A phenylalanine on a helix, flanked by small hydrophobic side chains and polar neighbours, marks this site on a DnaB-like helicase N-terminal domain-containing protein from Actinomycetes. The binder is a helical miniprotein of 81 residues.

Target sequence: MNEVAFDRVPPQDLEAERSVLGGMMINKDAIADVLEVLQGEDFYRPAHTSIYAVILDLFSRGEPADAVTVSAELQRRGELDRIGGRTYIFDLVNGVPTAANTGYYAHIVREQAQLRSLIEVGTRITQLGYTTDGADVAELLNTAQSEVFQMTESRTKNGAHPPTCRSP

Starting binder: MRRTLEELERDPRFRRLFEARKAYLLENYGYDDDRIAVSYAKYLSALFAIIDDDDLDIDAAFDLLERADAAGYPRFRALDR

Predicted complex (target, then binder):
Amino acid sequence: MNEVAFDRVPPQDLEAERSVLGGMMINKDAIADVLEVLQGEDFYRPAHTSIYAVILDLFSRGEPADAVTVSAELQRRGELDRIGGRTYIFDLVNGVPTAANTGYYAHIVREQAQLRSLIEVGTRITQLGYTTDGADVAELLNTAQSEVFQMTESRTKNGAHPPTCRSP
Amino acid sequence: MRRTLEELERDPRFRRLFEARKAYLLENYGYDDDRIAVSYAKYLSALFAIIDDDDLDIDAAFDLLERADAAGYPRFRALDR
């Protein structure tokens, strides 16, 4: 056996995800860079989505978003234990030698999320082909085309319309 | 576990680490004395929780904090040992 595909693990790069979060907690300028590239649902691991949300909440309030403050806020929300405790949060920071590459890793995370979206769309298109309820073939084909079009149009992440750099 | 908190607070590593954090908070966020006092308590509590809740020995817990601080702030001043 050699060419048999591995089990089809969804596209992901957990080390890139850890590098993004660690970089955001090291240098607040990296937070702004990441915000321009990805959104919370781009993380594969749900625990990372929770950490990201806390980082953004602290950042939006003008507060430090570091391992100490992030772990305290996760504890206040009752989420810290399921994420892996304070040690996990500090390990994210310790695993990143510099915040300088945080934007680079954010693009990797974003690309993995886009690949997962492609798989989901492909699955839905495949299922359209097995539709047995008598649907019009032309409508099924239009649906498939729309799915692909929506995926390629997702420049605004997670429903945000134009970035608002100066909202009141 | 109050006895453990006092042990941590007396450890020279804690004073060194918190002084570095204090400088960071002052320089980047303009903290006043009241916010520094709150930050002190939070930092000590975080260290304690790492030891008690996450089951790290004291030396490992300090190493964890020191590495995280070194990644995010100016290098700690050399301590006499």

All structures and binding effects here are computed predictions, not measurements.

The binder's third and fourth helices lie against the target's F90 and its neighbours, while the second helix meets the target loop carrying E63, P64 and D66. Each round edits the binder and compares the result with the parent sequence, the best design so far.

## Round 1: L64Q and A71Q

Binder L64 packs against target T87 and F90, with a backbone hydrogen bond to N94, while binder A71 grazes target I26, V93 and V96. What happens if both become glutamine?

Computed binding goes down sharply, and no reliable pose emerges. A polar amide may be a poor partner for the ring of target F90, but either edit could be responsible.

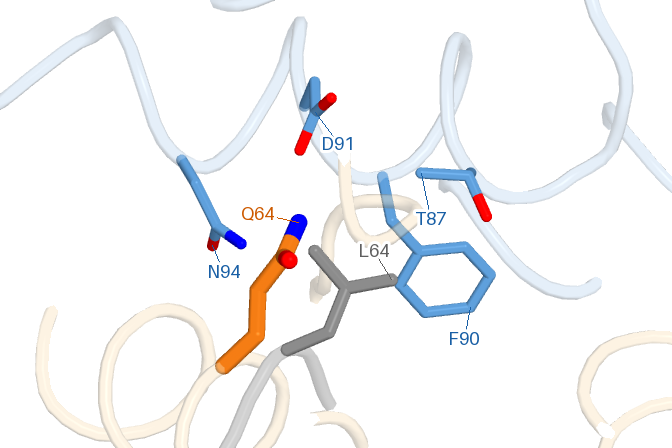
L64Q overlaid on the parent's pose near target T87, F90 and N94, with the old side chain gray, the new one orange and target residues blue. Here and below, any dashes link polar atoms that lie close in one sampled model; the text goes by what most predictions agree on, which may be fewer bonds.

## Round 2: L25I and L65Y

Binder L25 rests on target P64, and binder L65 on target F90. How do isoleucine and tyrosine fare in their places?

The pair is strongly disfavored by the calculation, which finds no convincing complex. Isoleucine branches closer to the backbone and tyrosine is bulkier, so either may spoil a close fit.

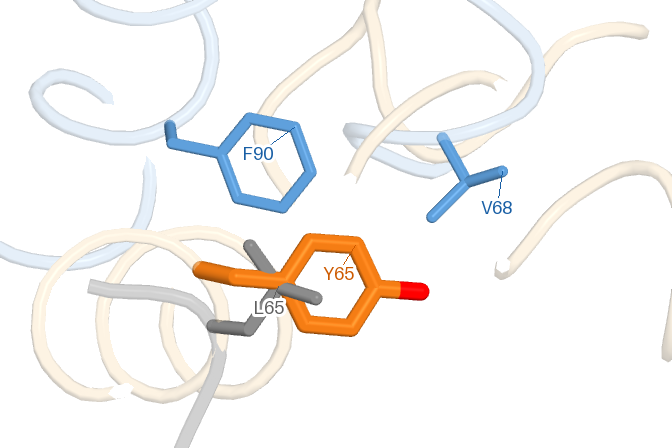
L65Y overlaid on the parent's pose near target V68 and F90.

## Round 3: N28H

Binder N28, on the second helix, makes a backbone hydrogen bond with target K28. Does a histidine here change anything?

The variant is predicted to bind more tightly and becomes the parent sequence. The hydrogen bond persists, and binder L64 loses touch with target T87. These contacts do not explain the gain.

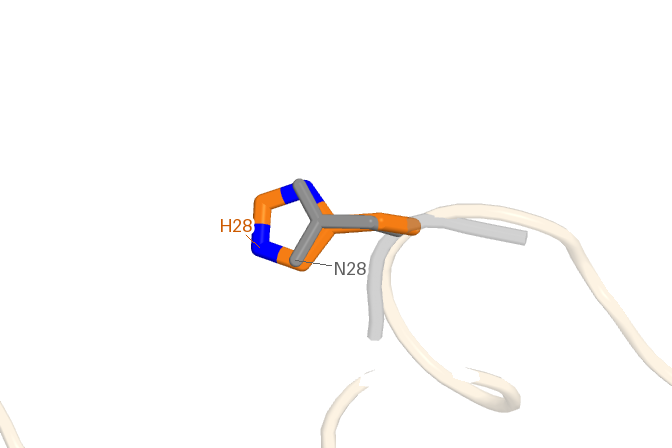
N28H, with no target residue close enough to be drawn.

## Round 4: R21Y and A71Q

Binder R21 forms a salt bridge with target D66 and packs against V68; binder A71 now rests on target I26. What do tyrosine and glutamine do here?

The variant underperforms badly in silico and has no dependable pose. Tyrosine cannot supply the positive charge that pairs with target D66, a plausible cost, though two edits are in play.

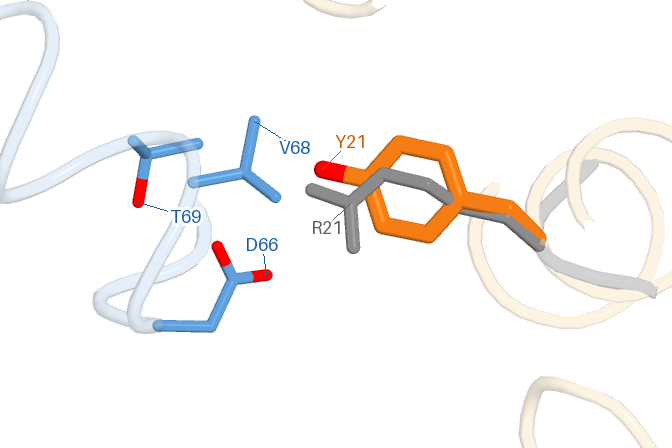
R21Y overlaid on the parent's pose near target D66, V68 and T69.

## Round 5: G72I

Binder G72, on the fourth helix, only brushes target I26. What comes of giving it a hydrophobic side chain?

Computed binding falls steeply, with no trustworthy pose. The helix probably passes too close to the target, or to the rest of the binder, to leave room for isoleucine.

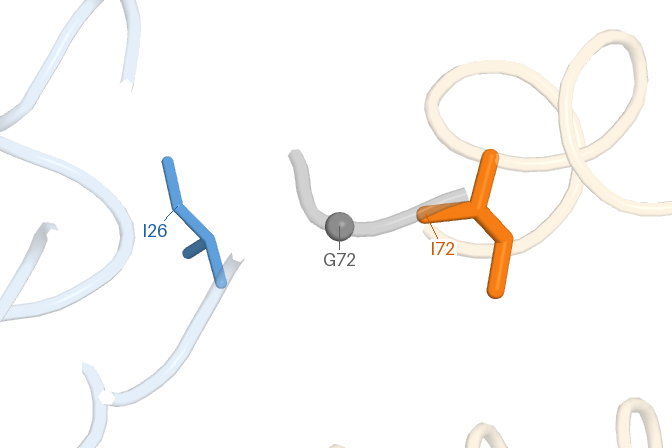
G72I overlaid on the parent's pose beside target I26.

## Round 6: A71Q

Binder A71 packs against target I26. What does glutamine do as the only edit?

It is predicted to bind more weakly. Q71 still touches target I26 but adds no hydrogen bond, so its amide may go unsatisfied in this setting. The loss is milder than in round 4, suggesting that R21Y does harm of its own.

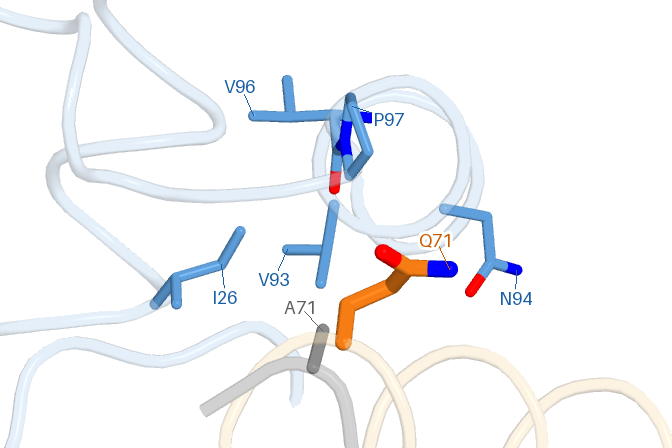
A71Q among target I26, V93, N94 and V96.

## Round 7: L65M and G72A

Binder L65 leans on target F90, and binder G72 lies just within reach of target I26. How are two conservative edits received?

The calculation disfavors them heavily and cannot place the binder reliably. Even a methyl group may crowd position 72, or position 65 may need leucine's shape. The pairing leaves both possibilities open.

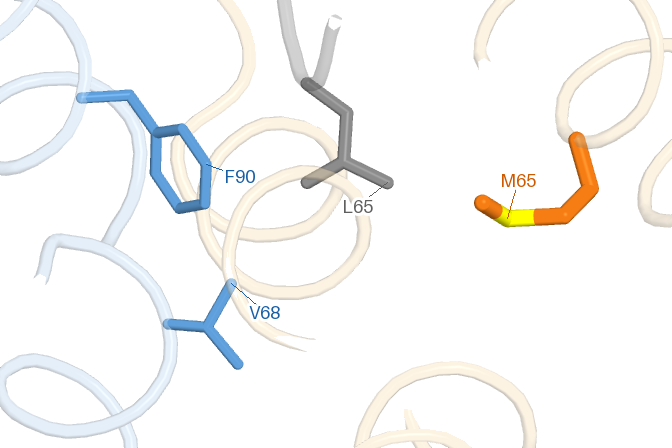
L65M overlaid on the parent's pose near target V68 and F90.

## Round 8: L64Q and A71Q with H28

Binder L64 touches target F90 and makes a backbone hydrogen bond with N94, while binder A71 touches target I26. How do the two glutamines fare in the current parent sequence?

Computed binding drops far, leaving no credible pose. A71Q alone costs less and keeps a pose, so the extra damage points to L64Q, probably through lost hydrophobic cover for target F90.

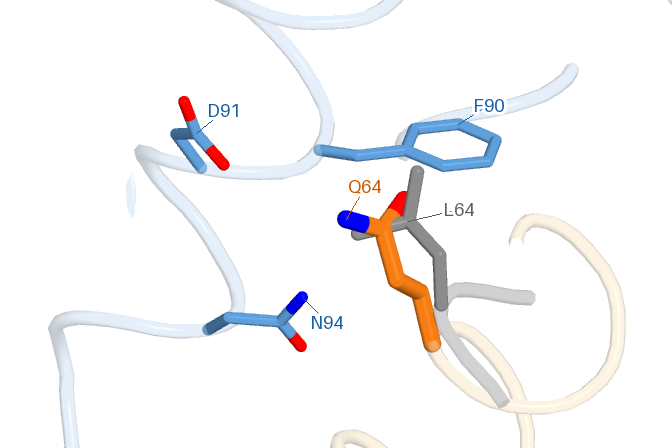
L64Q near target F90, D91 and N94.

## Round 9: I50M and L64Q

Binder I50 packs against target R86 and F90 from the third helix, and binder L64 meets the same ring from the fourth. What follows from methionine at 50 and glutamine at 64?

The variant is predicted to bind much more weakly, with no settled pose. This fits a need for a hydrophobic residue at 64 and says little about methionine.

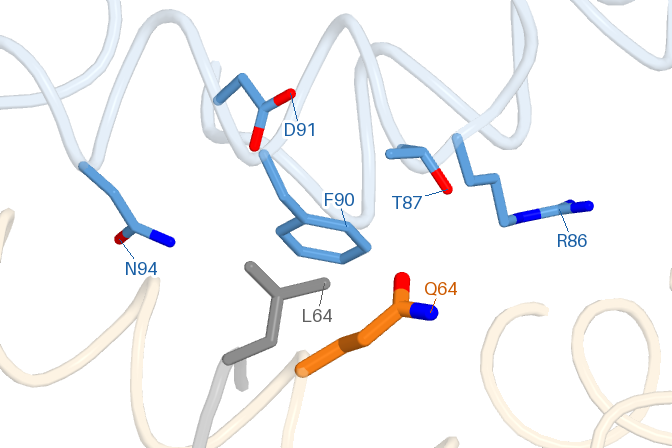
L64Q near target R86, T87, F90 and N94.

## Round 10: L64F, A68T and A71V

Binder L64 and A68 both touch target F90 and make backbone hydrogen bonds with N94. A68 also touches target V93, and A71 touches target I26. What if all three grow?

The variant underperforms by a wide margin in silico, and the pose shifts. F64 and T68 still reach target F90, but the bonds to N94 and the V93 contact vanish. V71 touches target I26 and D66, and binder D53 gains a salt bridge with target R86. The combined bulk probably pushes the fourth helix out of its seat.

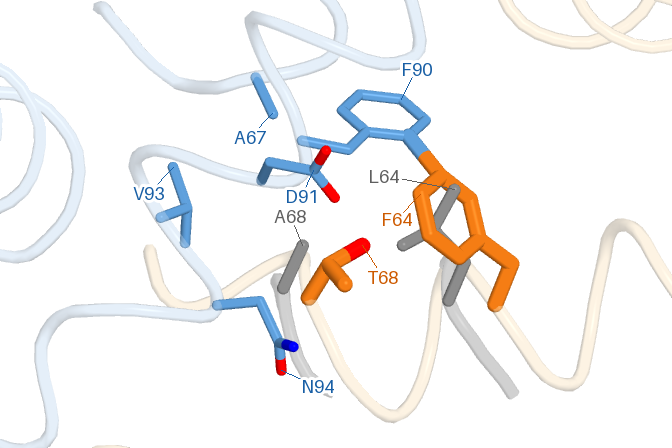
A68T and L64F near target F90, V93 and N94.

## Round 11: A68M

Binder A68 sits against target F90 and V93, with its backbone bonded to N94. How does a long, flexible side chain do here?

It is strongly disfavored by the calculation, and no reliable complex forms. As with threonine in round 10, the likely trouble is size: alanine seems to let the two helices approach closely.

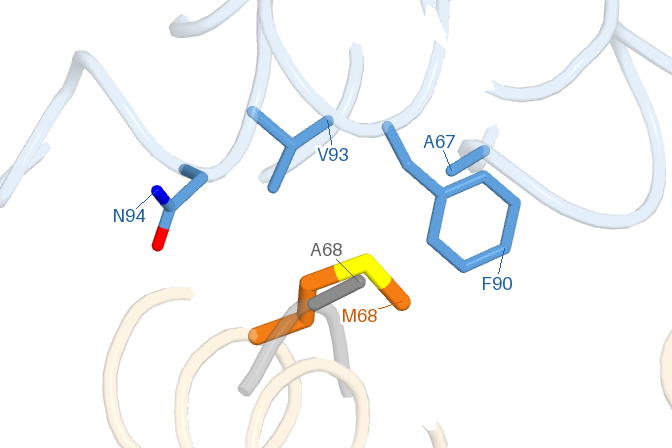
A68M near target A67, F90, V93 and N94.

## Round 12: A46L

Binder A46, on the third helix, makes only glancing contact with target V68 and R86. What does leucine bring?

Computed binding goes down. L46 packs against target V68, R86 and F90, and binder D53 pairs with R86. However, binder I50 leaves target F90, and binder D54 trades its hydrogen bond to target T87 for packing. Leucine may displace useful contacts as it makes its own.

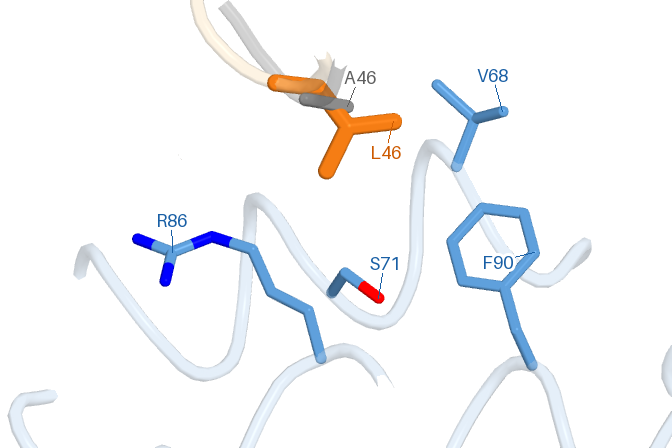
A46L among target V68, S71, R86 and F90.

## Round 13: S45E, I50M and A71Q

Binder S45 has no lasting target contact, I50 touches target R86 and F90, and A71 touches target I26. How do these three edits behave together?

The variant outperforms the parent sequence in silico and replaces it. E45 stays clear of the target, and M50 keeps only the F90 contact. Q71 packs against target I26 and V93 and hydrogen-bonds to the backbone of N94. Binder D54 swaps its bond to target T87 for a salt bridge with R86, while binder L64 loses its bond to N94.

Since A71Q alone is disfavored, its companions may help its amide find a partner, or may simply outweigh its cost.

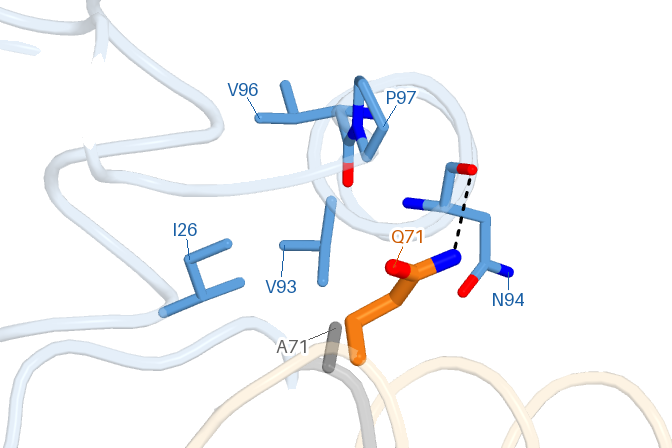
A71Q near target I26, V93, N94 and V96.

## Round 14: M50T and Y73N

Binder M50 lies on target F90, and binder Y73, in a loop, skims target D66. What is the effect of two smaller, polar residues?

Predicted binding is far weaker, and the binder shifts. T50 touches target R86 and F90, while N73 makes no steady contact. New contacts form with target K28 and E63, but binder A68 leaves F90, Y31 leaves P64 and D54 loses its salt bridge. Either edit may remove bulk that supports the original arrangement.

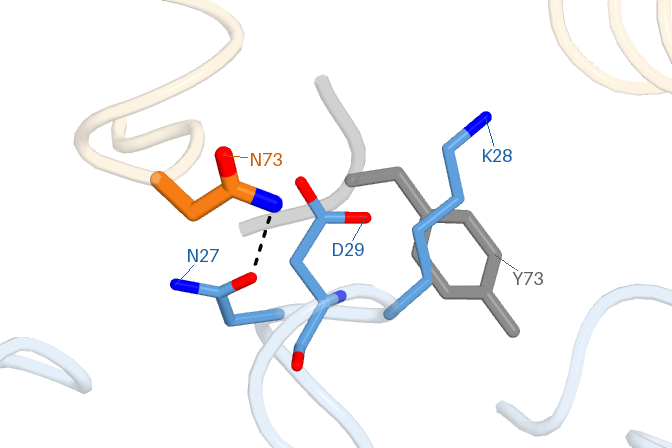
Y73N near target N27, K28 and D29, with the old binder overlaid on the new pose.

## Round 15: Y43F and D52R

Binder Y43 packs against target V68, while binder D52 has no steady target partner. What happens when one loses its hydroxyl and the other reverses its charge?

The calculation disfavors the pair. F43 keeps the V68 contact, and R52 finds no partner. Binder D54 reverts from the salt bridge with target R86 to bonding with T87, and binder L64 regains its bond to N94. These changes offer no clear explanation.

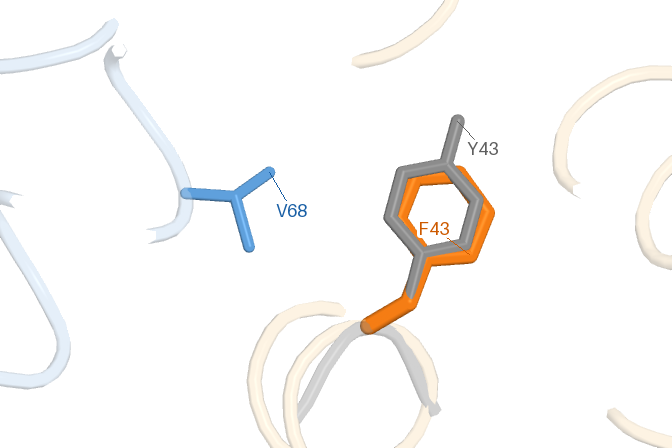
Y43F beside target V68.

## Round 16: R67Y

Binder R67, on the fourth helix, hardly reaches target N94. How does an aromatic ring compare?

Computed binding goes down, although Y67 now packs against target N94. This polar edge may suit a flexible, charged side chain better than a ring.

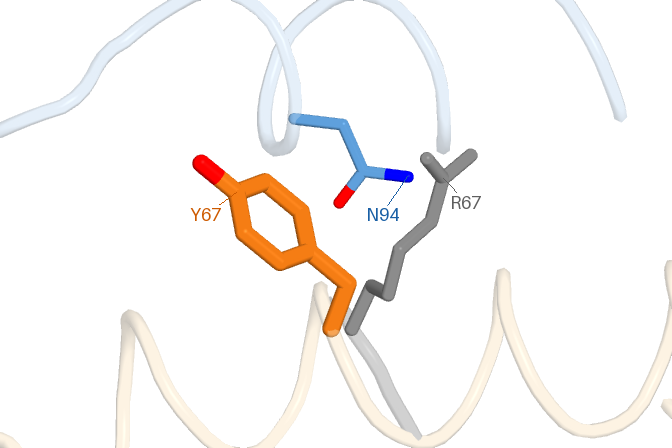
R67Y beside target N94.

## Round 17: R35S and R77L

Binder R35 forms a salt bridge with target E63, and binder R77, on the fifth helix, makes no steady target contact. What does replacing both arginines do?

The variant is predicted to bind more tightly and is carried forward. Neither new residue holds a target contact, so the interface does not explain the gain. The salt bridge appears dispensable, at least alongside R77L.

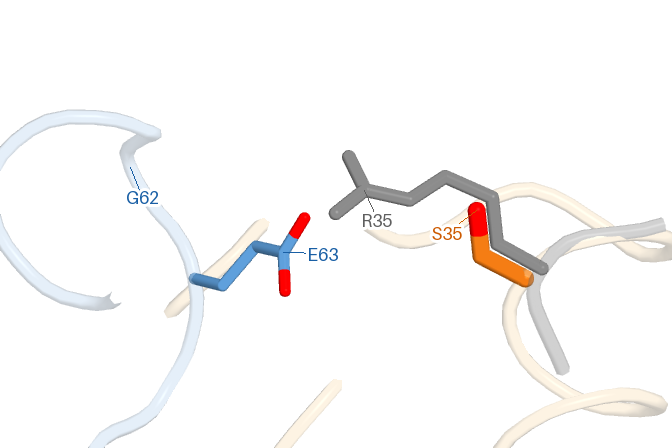
R35S near target G62 and E63.

## What this target wants

The best design overall comes from round 17 and carries N28H, R35S, S45E, I50M, A71Q and R77L. It far outperforms the start in silico, with a confidently modelled interface.

Final binder: MRRTLEELERDPRFRRLFEARKAYLLEHYGYDDDSIAVSYAKYLEALFAMIDDDDLDIDAAFDLLERADAQGYPRFLALDR

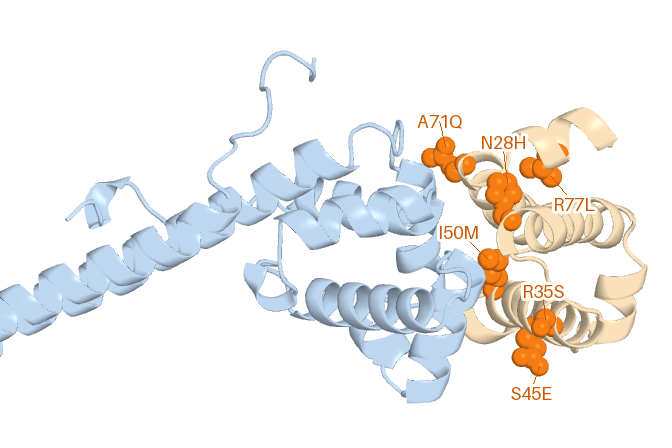
The final complex, with the target pale blue, the binder pale orange and side chains that differ from the start as orange spheres.

The predictions favor hydrophobic cover for target F90, supplied by binder M50, L64, L65 and A68. They favor keeping binder A46, A68 and G72 small, probably to allow close approach, including the backbone bonds from the fourth helix to target N94. Glutamine at binder 71 appears in favored designs only alongside E45 and M50; in the final model it packs against target I26 and V93 and bonds to the backbone of V93 and V96.

Across the rest of the site, the favored design pairs binder R21 with target D66, surrounds target P64 with binder L25, Y29 and Y31, and rests binder Y43 on target V68. Histidine is preferred to asparagine at binder 28.

The calculations argue against glutamine at binder 64, tyrosine at 21 or 67, and added bulk at 46, 68 or 72, even where that bulk creates new contacts.